# Side-chain swaps in an antibody Fv against a Streptomyces NIPSNAP family protein

The target is a NIPSNAP family protein from Streptomyces.

Target sequence: MITCVVEYVIDSAKIETFERFGRRWMELVGRHGGTHHGYFLPGEGASDKALALFSFPSLAVYEEYRALFGKDPEFIEADRIRDESGCVLRYERTFMRPLLPDAS

Starting Fv, numbered sequentially along each chain (H: marks heavy-chain residues and L: light-chain residues; target residues have no prefix): VH: EVQLQESGPSLVKPSQTLSLTCSVTGVRATSVYWNWIRKFPGNKFEYMGYIDKEGDTHYNPSLKSRISFTRDTSKNQFYLKLNSVTTEDTATYYCAIDGLPIWGAGTTVTVSS VL: DVVMTQSPVSLPVSLGDQASISCRSSQSLVNRIGDNLLHWFLQKPGQSPKLLIYKASNRVSGVPDRFSGSGSGTDFTFKISRVEAEDLGVYFCFQFKGSHITFGGGTKLEIK

The two are predicted to dock like this:
Amino acid sequence: MITCVVEYVIDSAKIETFERFGRRWMELVGRHGGTHHGYFLPGEGASDKALALFSFPSLAVYEEYRALFGKDPEFIEADRIRDESGCVLRYERTFMRPLLPDAS
Amino acid sequence: EVQLQESGPSLVKPSQTLSLTCSVTGVRATSVYWNWIRKFPGNKFEYMGYIDKEGDTHYNPSLKSRISFTRDTSKNQFYLKLNSVTTEDTATYYCAIDGLPIWGAGTTVTVSS
Amino acid sequence: DVVMTQSPVSLPVSLGDQASISCRSSQSLVNRIGDNLLHWFLQKPGQSPKLLIYKASNRVSGVPDRFSGSGSGTDFTFKISRVEAEDLGVYFCFQFKGSHITFGGGTKLEIK
Repeated sequence: MITCVVEYVIDSAKIETFERFGRRWMELVGRHGGTHHGYFLPGEGASDKALALFSFPSLAVYEEYRALFGKDPEFIEADRIRDESGCVLRYERTFMRPLLPDAS
Repeated sequence: EVQLQESGPSLVKPSQTLSLTCSVTGVRATSVYWNWIRKFPGNKFEYMGYIDKEGDTHYNPSLKSRISFTRDTSKNQFYLKLNSVTTEDTATYYCAIDGLPIWGAGTTVTVSS
Repeated sequence: DVVMTQSPVSLPVSLGDQASISCRSSQSLVNRIGDNLLHWFLQKPGQSPKLLIYKASNRVSGVPDRFSGSGSGTDFTFKISRVEAEDLGVYFCFQFKGSHITFGGGTKLEIK
């Protein structure tokens, strides 16, 4: 299992648009074999930081999902929510190995 | 309206480097995936690869040793370099964005001595 | 690589005829959610390529409803219900499921 962590710096004046971007992306990840752990929006402290976490069961499933970026109209349309509005000022994607609590 | 225009030499000699520029208007260079495609004589298209929104390059493996993509986001321009060309690189070269809904008009490059 | 095979290579028609173009792939183009990762585009002489159908059956906005696509897996069909003069040109399919995009060889739609 691999976890993708996306750290965002957002334009806080455009938080509603960022929420729409996040909701659309959660749907896409779920449909393409991933588990989206949610978007985490500014609460107390910095007004311009957000975080998204999602996991894929394998690199193979992740690569299938990733291969649609820039090619699949649904992914392109989802990205345009971010890119045309300017709600995200910058972002950084980091891949991590999850350490999860035992189910037993 | 998004518009794409390829530019560069129409004639290149074998063993030289082919350099092409794509200029885009109506969208920021950082907001789209950028693709290079070429069409050989006889209606045969070859996908050359792309630059993603983060500026990372992804090449067709058949060209990986000879090709490079770069961009200048301040000029809204994307660049192709193809090293060590032969007559087999004679083609019309296109730039296109995202899932290929919008293409430039293409620029024809002939490789001949 | 995923090999795309189009037929026919040339399709002579009279205006008002129905046209049908076949595209076959060497591998299944259906992904895990049931989408067929294949597009159709037209290139008219001296013009930029224009996308017509995405994901096998979805018409791009502004494309007339006389254009349609169908098929699944490895076999895909593009149809024009009533050919008009503006429809003449070369039609291509391409796939984007494989490691990189590959194209069919094209079908030239021309007046007989």

All structures and outcomes described here are computational predictions, not measurements.

## Round 1: H:Ser31Asn and L:Leu37His

H:Ser31 in CDR-H1 rests against Asp83, and L:Leu37 in CDR-L1 against Leu68. If the binder takes on both swaps, its engagement with the target will likely be enhanced, so this design becomes the running best. The new residues keep the same partners, while H:Asp98 loses a salt bridge to Arg80. These contacts do not explain the gain, and neither swap can be credited alone.

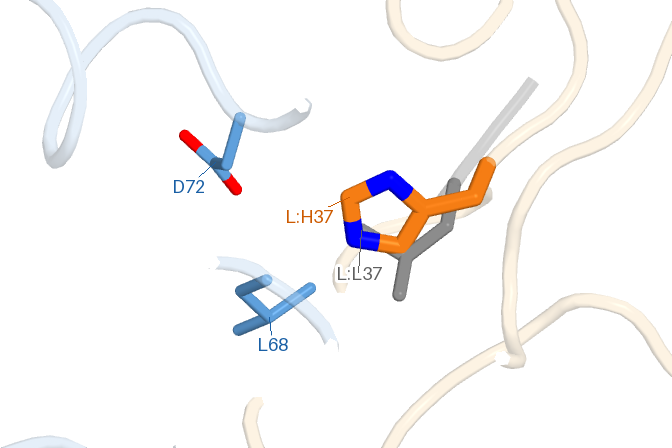
L:Leu37His beside Leu68 and Asp72, with the old side chain gray, the new one orange and target residues blue. In every panel, a dashed line is a polar contact in that particular model; the text follows the consensus of the predictions, so the two can differ.

## Round 2: H:Tyr33Arg

H:Tyr33 in CDR-H1 lies against Phe69 and Gly70. Following the swap, the complex is predicted to be far less stable, and tyrosine stays. No reliable binding geometry emerges. A flexible, charged arginine is probably a poor substitute for a flat ring on this uncharged patch.

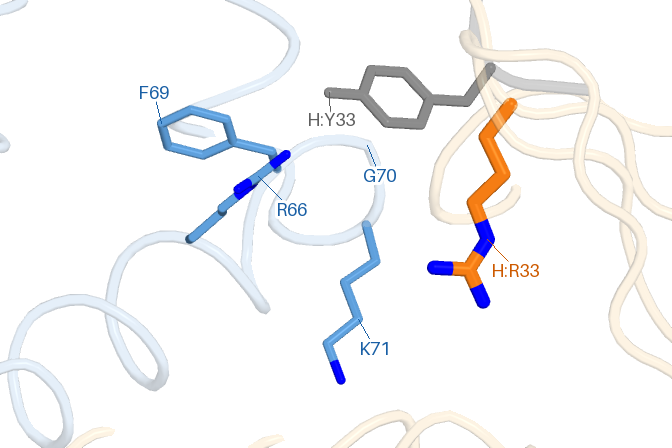
H:Tyr33Arg with Arg66, Phe69, Gly70 and Lys71.

## Round 3: H:Lys53Tyr

H:Lys53 in CDR-H2 forms salt bridges with Asp79 and Asp83, although it also sits near the positive Arg82. What the swap produces is weaker predicted binding, and it is dropped. The tyrosine's placement is uncertain, but losing the charge that pairs with the aspartates is a plausible cause.

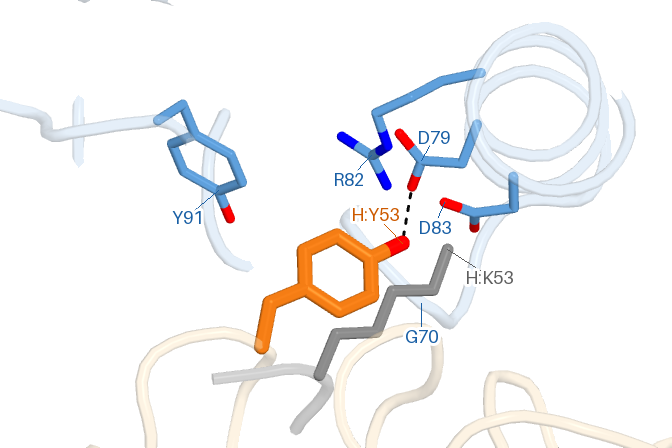
H:Lys53Tyr with Asp79, Arg82, Asp83 and Tyr91.

## Round 4: H:Tyr33Asn and H:Gly99Glu

H:Tyr33 covers Phe69 and Gly70, while H:Gly99 in CDR-H3 makes a backbone-to-backbone hydrogen bond with Gly70. The binder with both swaps is expected to underperform the running best by a wide margin, and neither is kept. The complex cannot be modelled with confidence. Loss of the ring, crowding at the glycine site, or both may be responsible.

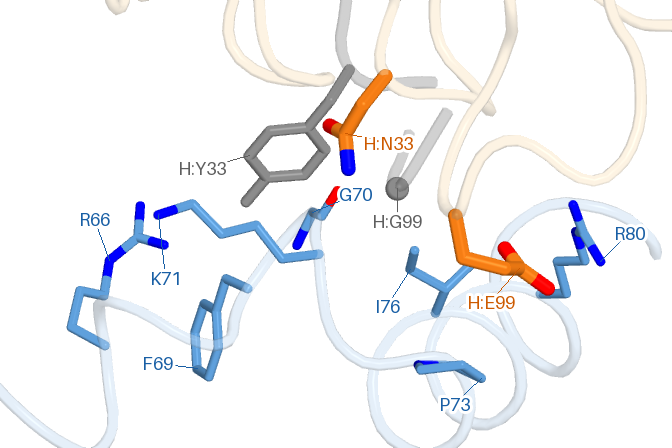
H:Tyr33Asn and H:Gly99Glu with Phe69, Gly70, Lys71 and nearby target residues.

## Round 5: L:His37Tyr

L:His37 contacts Leu68. If the binder takes on tyrosine here, its engagement will likely be preserved, and the running best keeps histidine. Tyrosine also meets Leu68, while L:Arg32 loses contact with Val61. Either ring seems an adequate partner for the leucine.

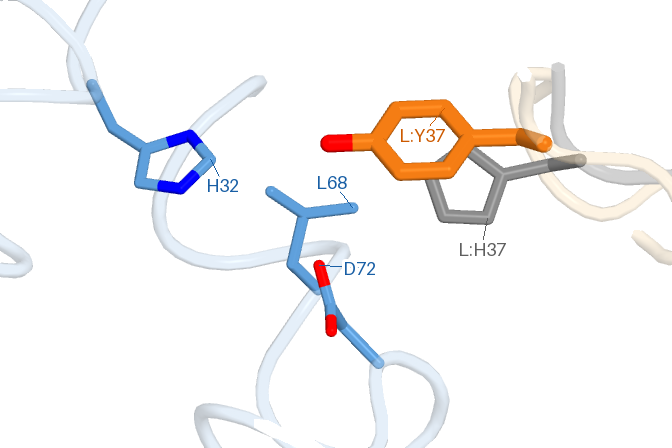
L:His37Tyr with His32, Leu68 and Asp72.

## Round 6: L:Asp35Thr

L:Asp35 in CDR-L1 sits close to the similarly charged Asp72 and Glu74. Following the swap, the modelled complex is less stable, so aspartate remains. Threonine makes no consistent contact with the target. Removing a repulsion would ordinarily help, so the contacts leave this result unexplained.

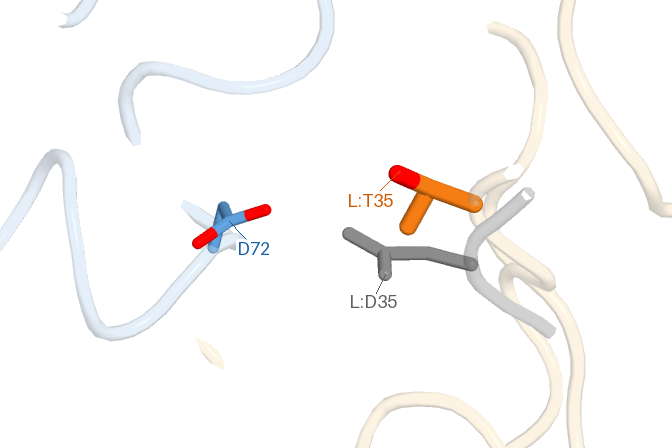
L:Asp35Thr with Asp72.

## Round 7: H:Asp98Lys and L:Gly98Ala

H:Asp98 in CDR-H3 touches Ile76, and the backbone of L:Gly98 in CDR-L3 hydrogen-bonds to Lys71. What the pair produces is weaker computed binding, and both swaps are discarded. Neither new residue can be placed reliably. Lysine may be repelled by Arg80, or alanine may disturb the loop backbone, but this round cannot separate the two.

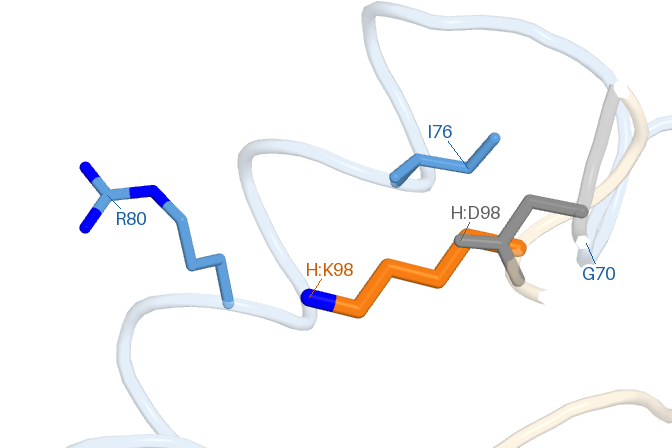
H:Asp98Lys with Gly70, Ile76 and Arg80.

## Round 8: H:Gly99Asp

H:Gly99 holds Gly70 through a hydrogen bond between their backbones. The binder with aspartate here is predicted to fall far short of the running best, and glycine is retained. No trustworthy pose results. Together with round 4, this suggests that the closely spaced backbones leave little room for a side chain, at least an acidic one.

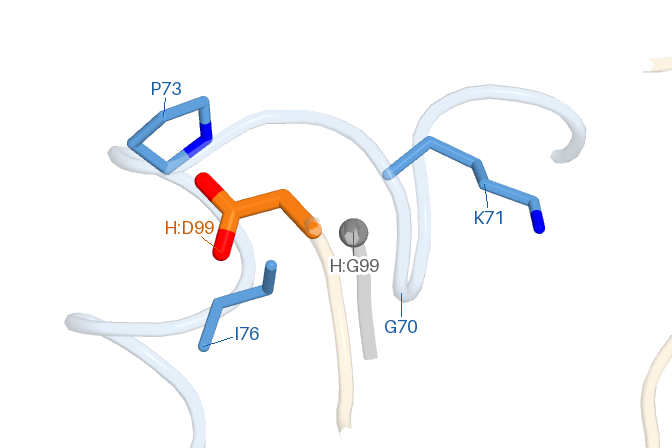
H:Gly99Asp with Gly70, Lys71, Pro73 and Ile76.

## Round 9: H:Glu54Pro and L:Phe96Leu

H:Glu54 in CDR-H2 hydrogen-bonds to Tyr91 and forms a salt bridge with Arg93, while L:Phe96 in CDR-L3 leans on Lys71. If the binder takes on both swaps, its engagement will likely be impaired, so neither goes forward. The new contacts are uncertain. Proline cannot reproduce glutamate's polar interactions and leucine offers less surface than phenylalanine, so either could contribute.

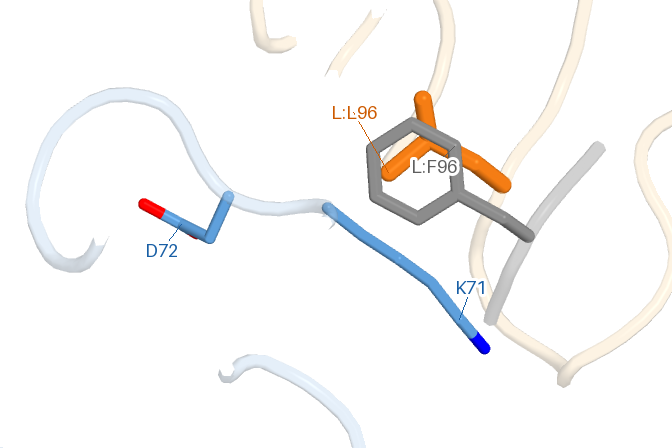
L:Phe96Leu with Lys71 and Asp72.

## Round 10: L:Ile33Ser

L:Ile33 in CDR-L1 touches His32 in the running best. Following the swap, the complex is predicted to be more stable, and serine is carried forward. It sits against both Arg31 and His32. A small residue probably fits this polar stretch of helix better than a bulky, branched hydrocarbon does.

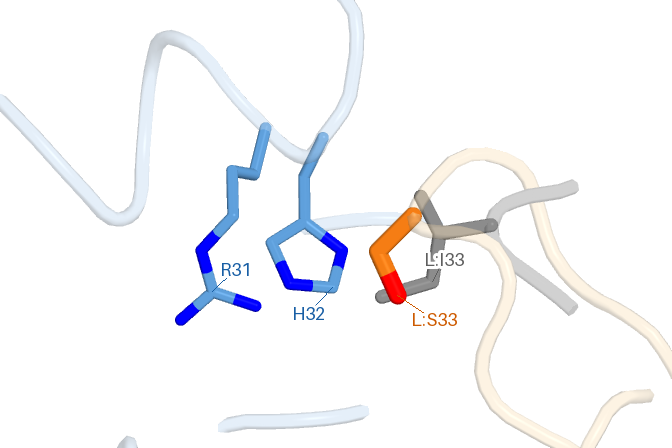
L:Ile33Ser with Arg31 and His32.

## Round 11: L:Ser99Asn

L:Ser99 in CDR-L3 has no lasting contact with the target. What the swap produces is essentially unaltered predicted binding, and serine stays. Asparagine only grazes Ala67 and Lys71, apparently too lightly to matter.

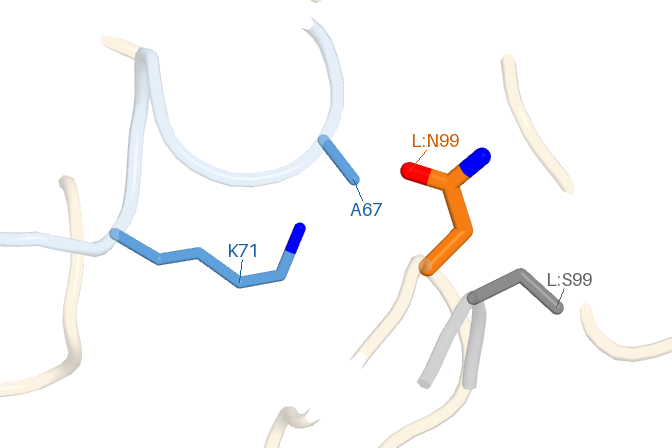
L:Ser99Asn with Ala67 and Lys71.

## Round 12: L:Ser33Gly

L:Ser33 rests against Arg31 and His32. The binder with glycine here is expected to roughly match the running best, which keeps serine. Glycine just brushes the same residues. This suggests that round 10 owes more to removing isoleucine's bulk than to adding a hydroxyl.

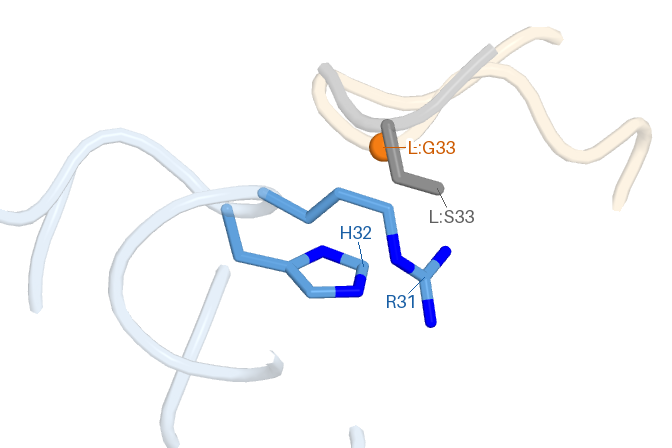
L:Ser33Gly with Arg31 and His32.

## Round 13: H:Asp52Thr

H:Asp52 in CDR-H2 forms a salt bridge with Arg66. If the binder takes on threonine, its engagement will likely be preserved, and the running best is unchanged. Threonine scarcely reaches Arg66, and H:Glu54 loses its bridge to Arg93. These ion pairs may contribute little overall, perhaps because water competes for the charges.

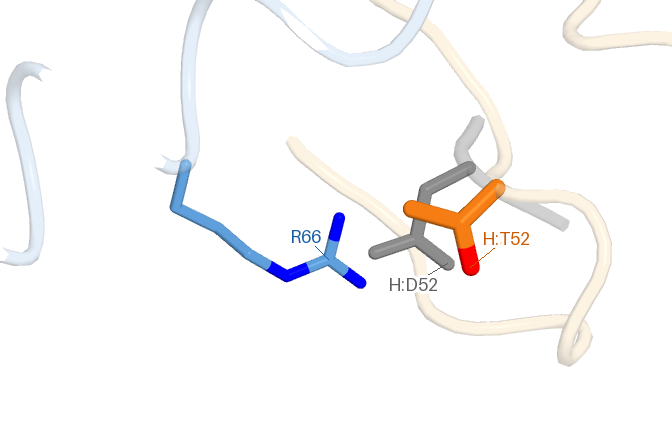
H:Asp52Thr with Arg66.

## Round 14: L:Ile101Asp

L:Ile101 in CDR-L3 lies against Lys71. Following the swap, the computed complex is more stable, and this design becomes the running best. Aspartate keeps the contact and adds a salt bridge to Lys71, the likely source of the gain. Meanwhile, Asp72 gains a packing contact with L:Lys55 and loses those with L:His37 and L:Phe96.

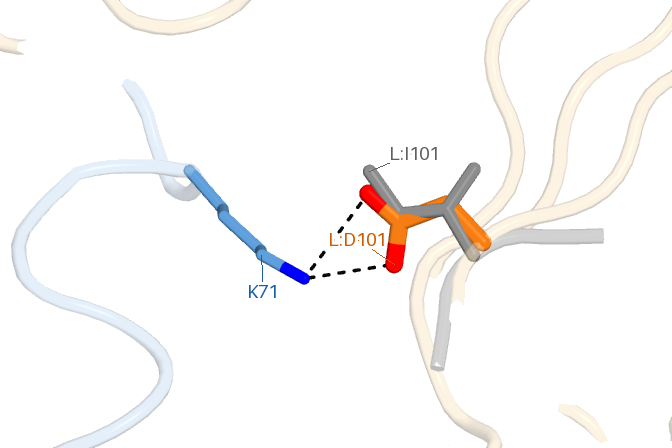
L:Ile101Asp with Lys71.

## Round 15: L:Tyr54Val

The framework residue L:Tyr54 contacts Pro73. What the swap produces is tighter predicted binding, and valine is adopted. It still meets Pro73, so the contacts alone do not explain the gain. A compact nonpolar group may settle against the proline ring more easily.

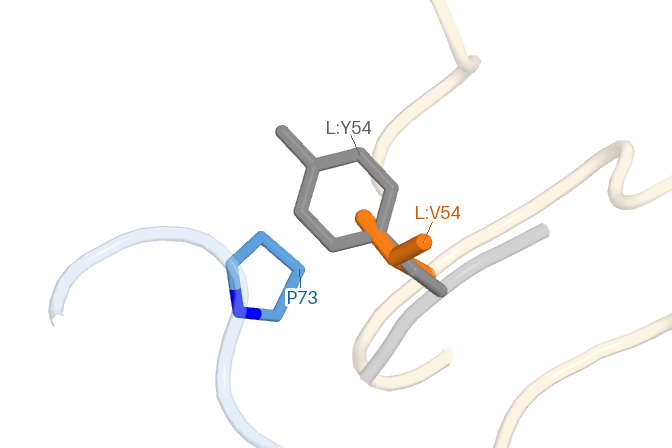
L:Tyr54Val with Pro73.

## Round 16: H:Tyr33Glu and H:Tyr50Arg

H:Tyr33 lies on Phe69 and Gly70, and H:Tyr50 in CDR-H2 on Lys71. The binder with both swaps is predicted to underperform the running best, so both tyrosines stay. Glutamate keeps Gly70 but loses Phe69, while arginine touches Lys71 and brings a like charge close to it. Lost packing and added repulsion may each play a part.

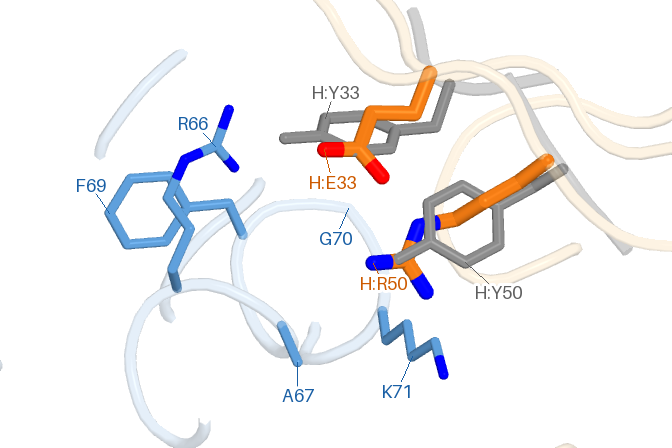
H:Tyr33Glu and H:Tyr50Arg with Phe69, Gly70, Lys71 and neighbouring target residues.

## The final design

The overall best design carries H:Ser31Asn, L:Ile33Ser, L:Leu37His, L:Tyr54Val and L:Ile101Asp. It is predicted to bind far better than the starting Fv, and its interface is modelled with confidence.

Final Fv: VH: EVQLQESGPSLVKPSQTLSLTCSVTGVRATNVYWNWIRKFPGNKFEYMGYIDKEGDTHYNPSLKSRISFTRDTSKNQFYLKLNSVTTEDTATYYCAIDGLPIWGAGTTVTVSS VL: DVVMTQSPVSLPVSLGDQASISCRSSQSLVNRSGDNHLHWFLQKPGQSPKLLIVKASNRVSGVPDRFSGSGSGTDFTFKISRVEAEDLGVYFCFQFKGSHDTFGGGTKLEIK

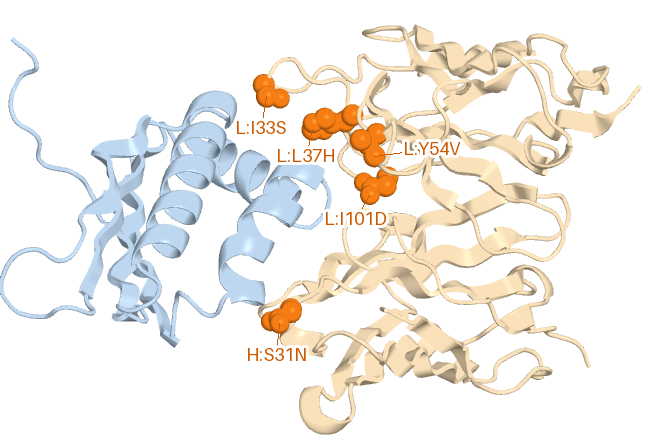
The final complex, with the target pale blue, the binder pale orange and the side chains that differ from the start as orange spheres.

## What this target wants from a binder

The predictions favor a close fit around the target stretch from Leu68 to Pro73. This means an aromatic ring at H:33 over Phe69 and Gly70, and glycine at H:99 for the backbone hydrogen bond. Lys71 is well served by an aspartate at L:101, with H:Tyr50 and L:Phe96 alongside. Pro73 prefers compact valine to tyrosine at L:54, while Leu68 accepts histidine or tyrosine at L:37.

Further out, the predictions favor a positive charge at H:53 facing Asp79 and Asp83, and a small residue at L:33 beside Arg31 and His32. The final model also pairs H:Asp98 with Arg80 and H:Glu54 with Arg66 and Arg93, though neither binder residue is tested alone. H:52 and L:99 tolerate the swaps tried.

The changes the predictions most disfavor are arginine in place of H:Tyr33 and an acidic side chain at H:99. They also argue against trading H:Lys53 for tyrosine, or L:Asp35 for threonine despite its acidic neighbours. Positive charges at H:50 and H:98 are suspect too, although that evidence comes only from paired swaps.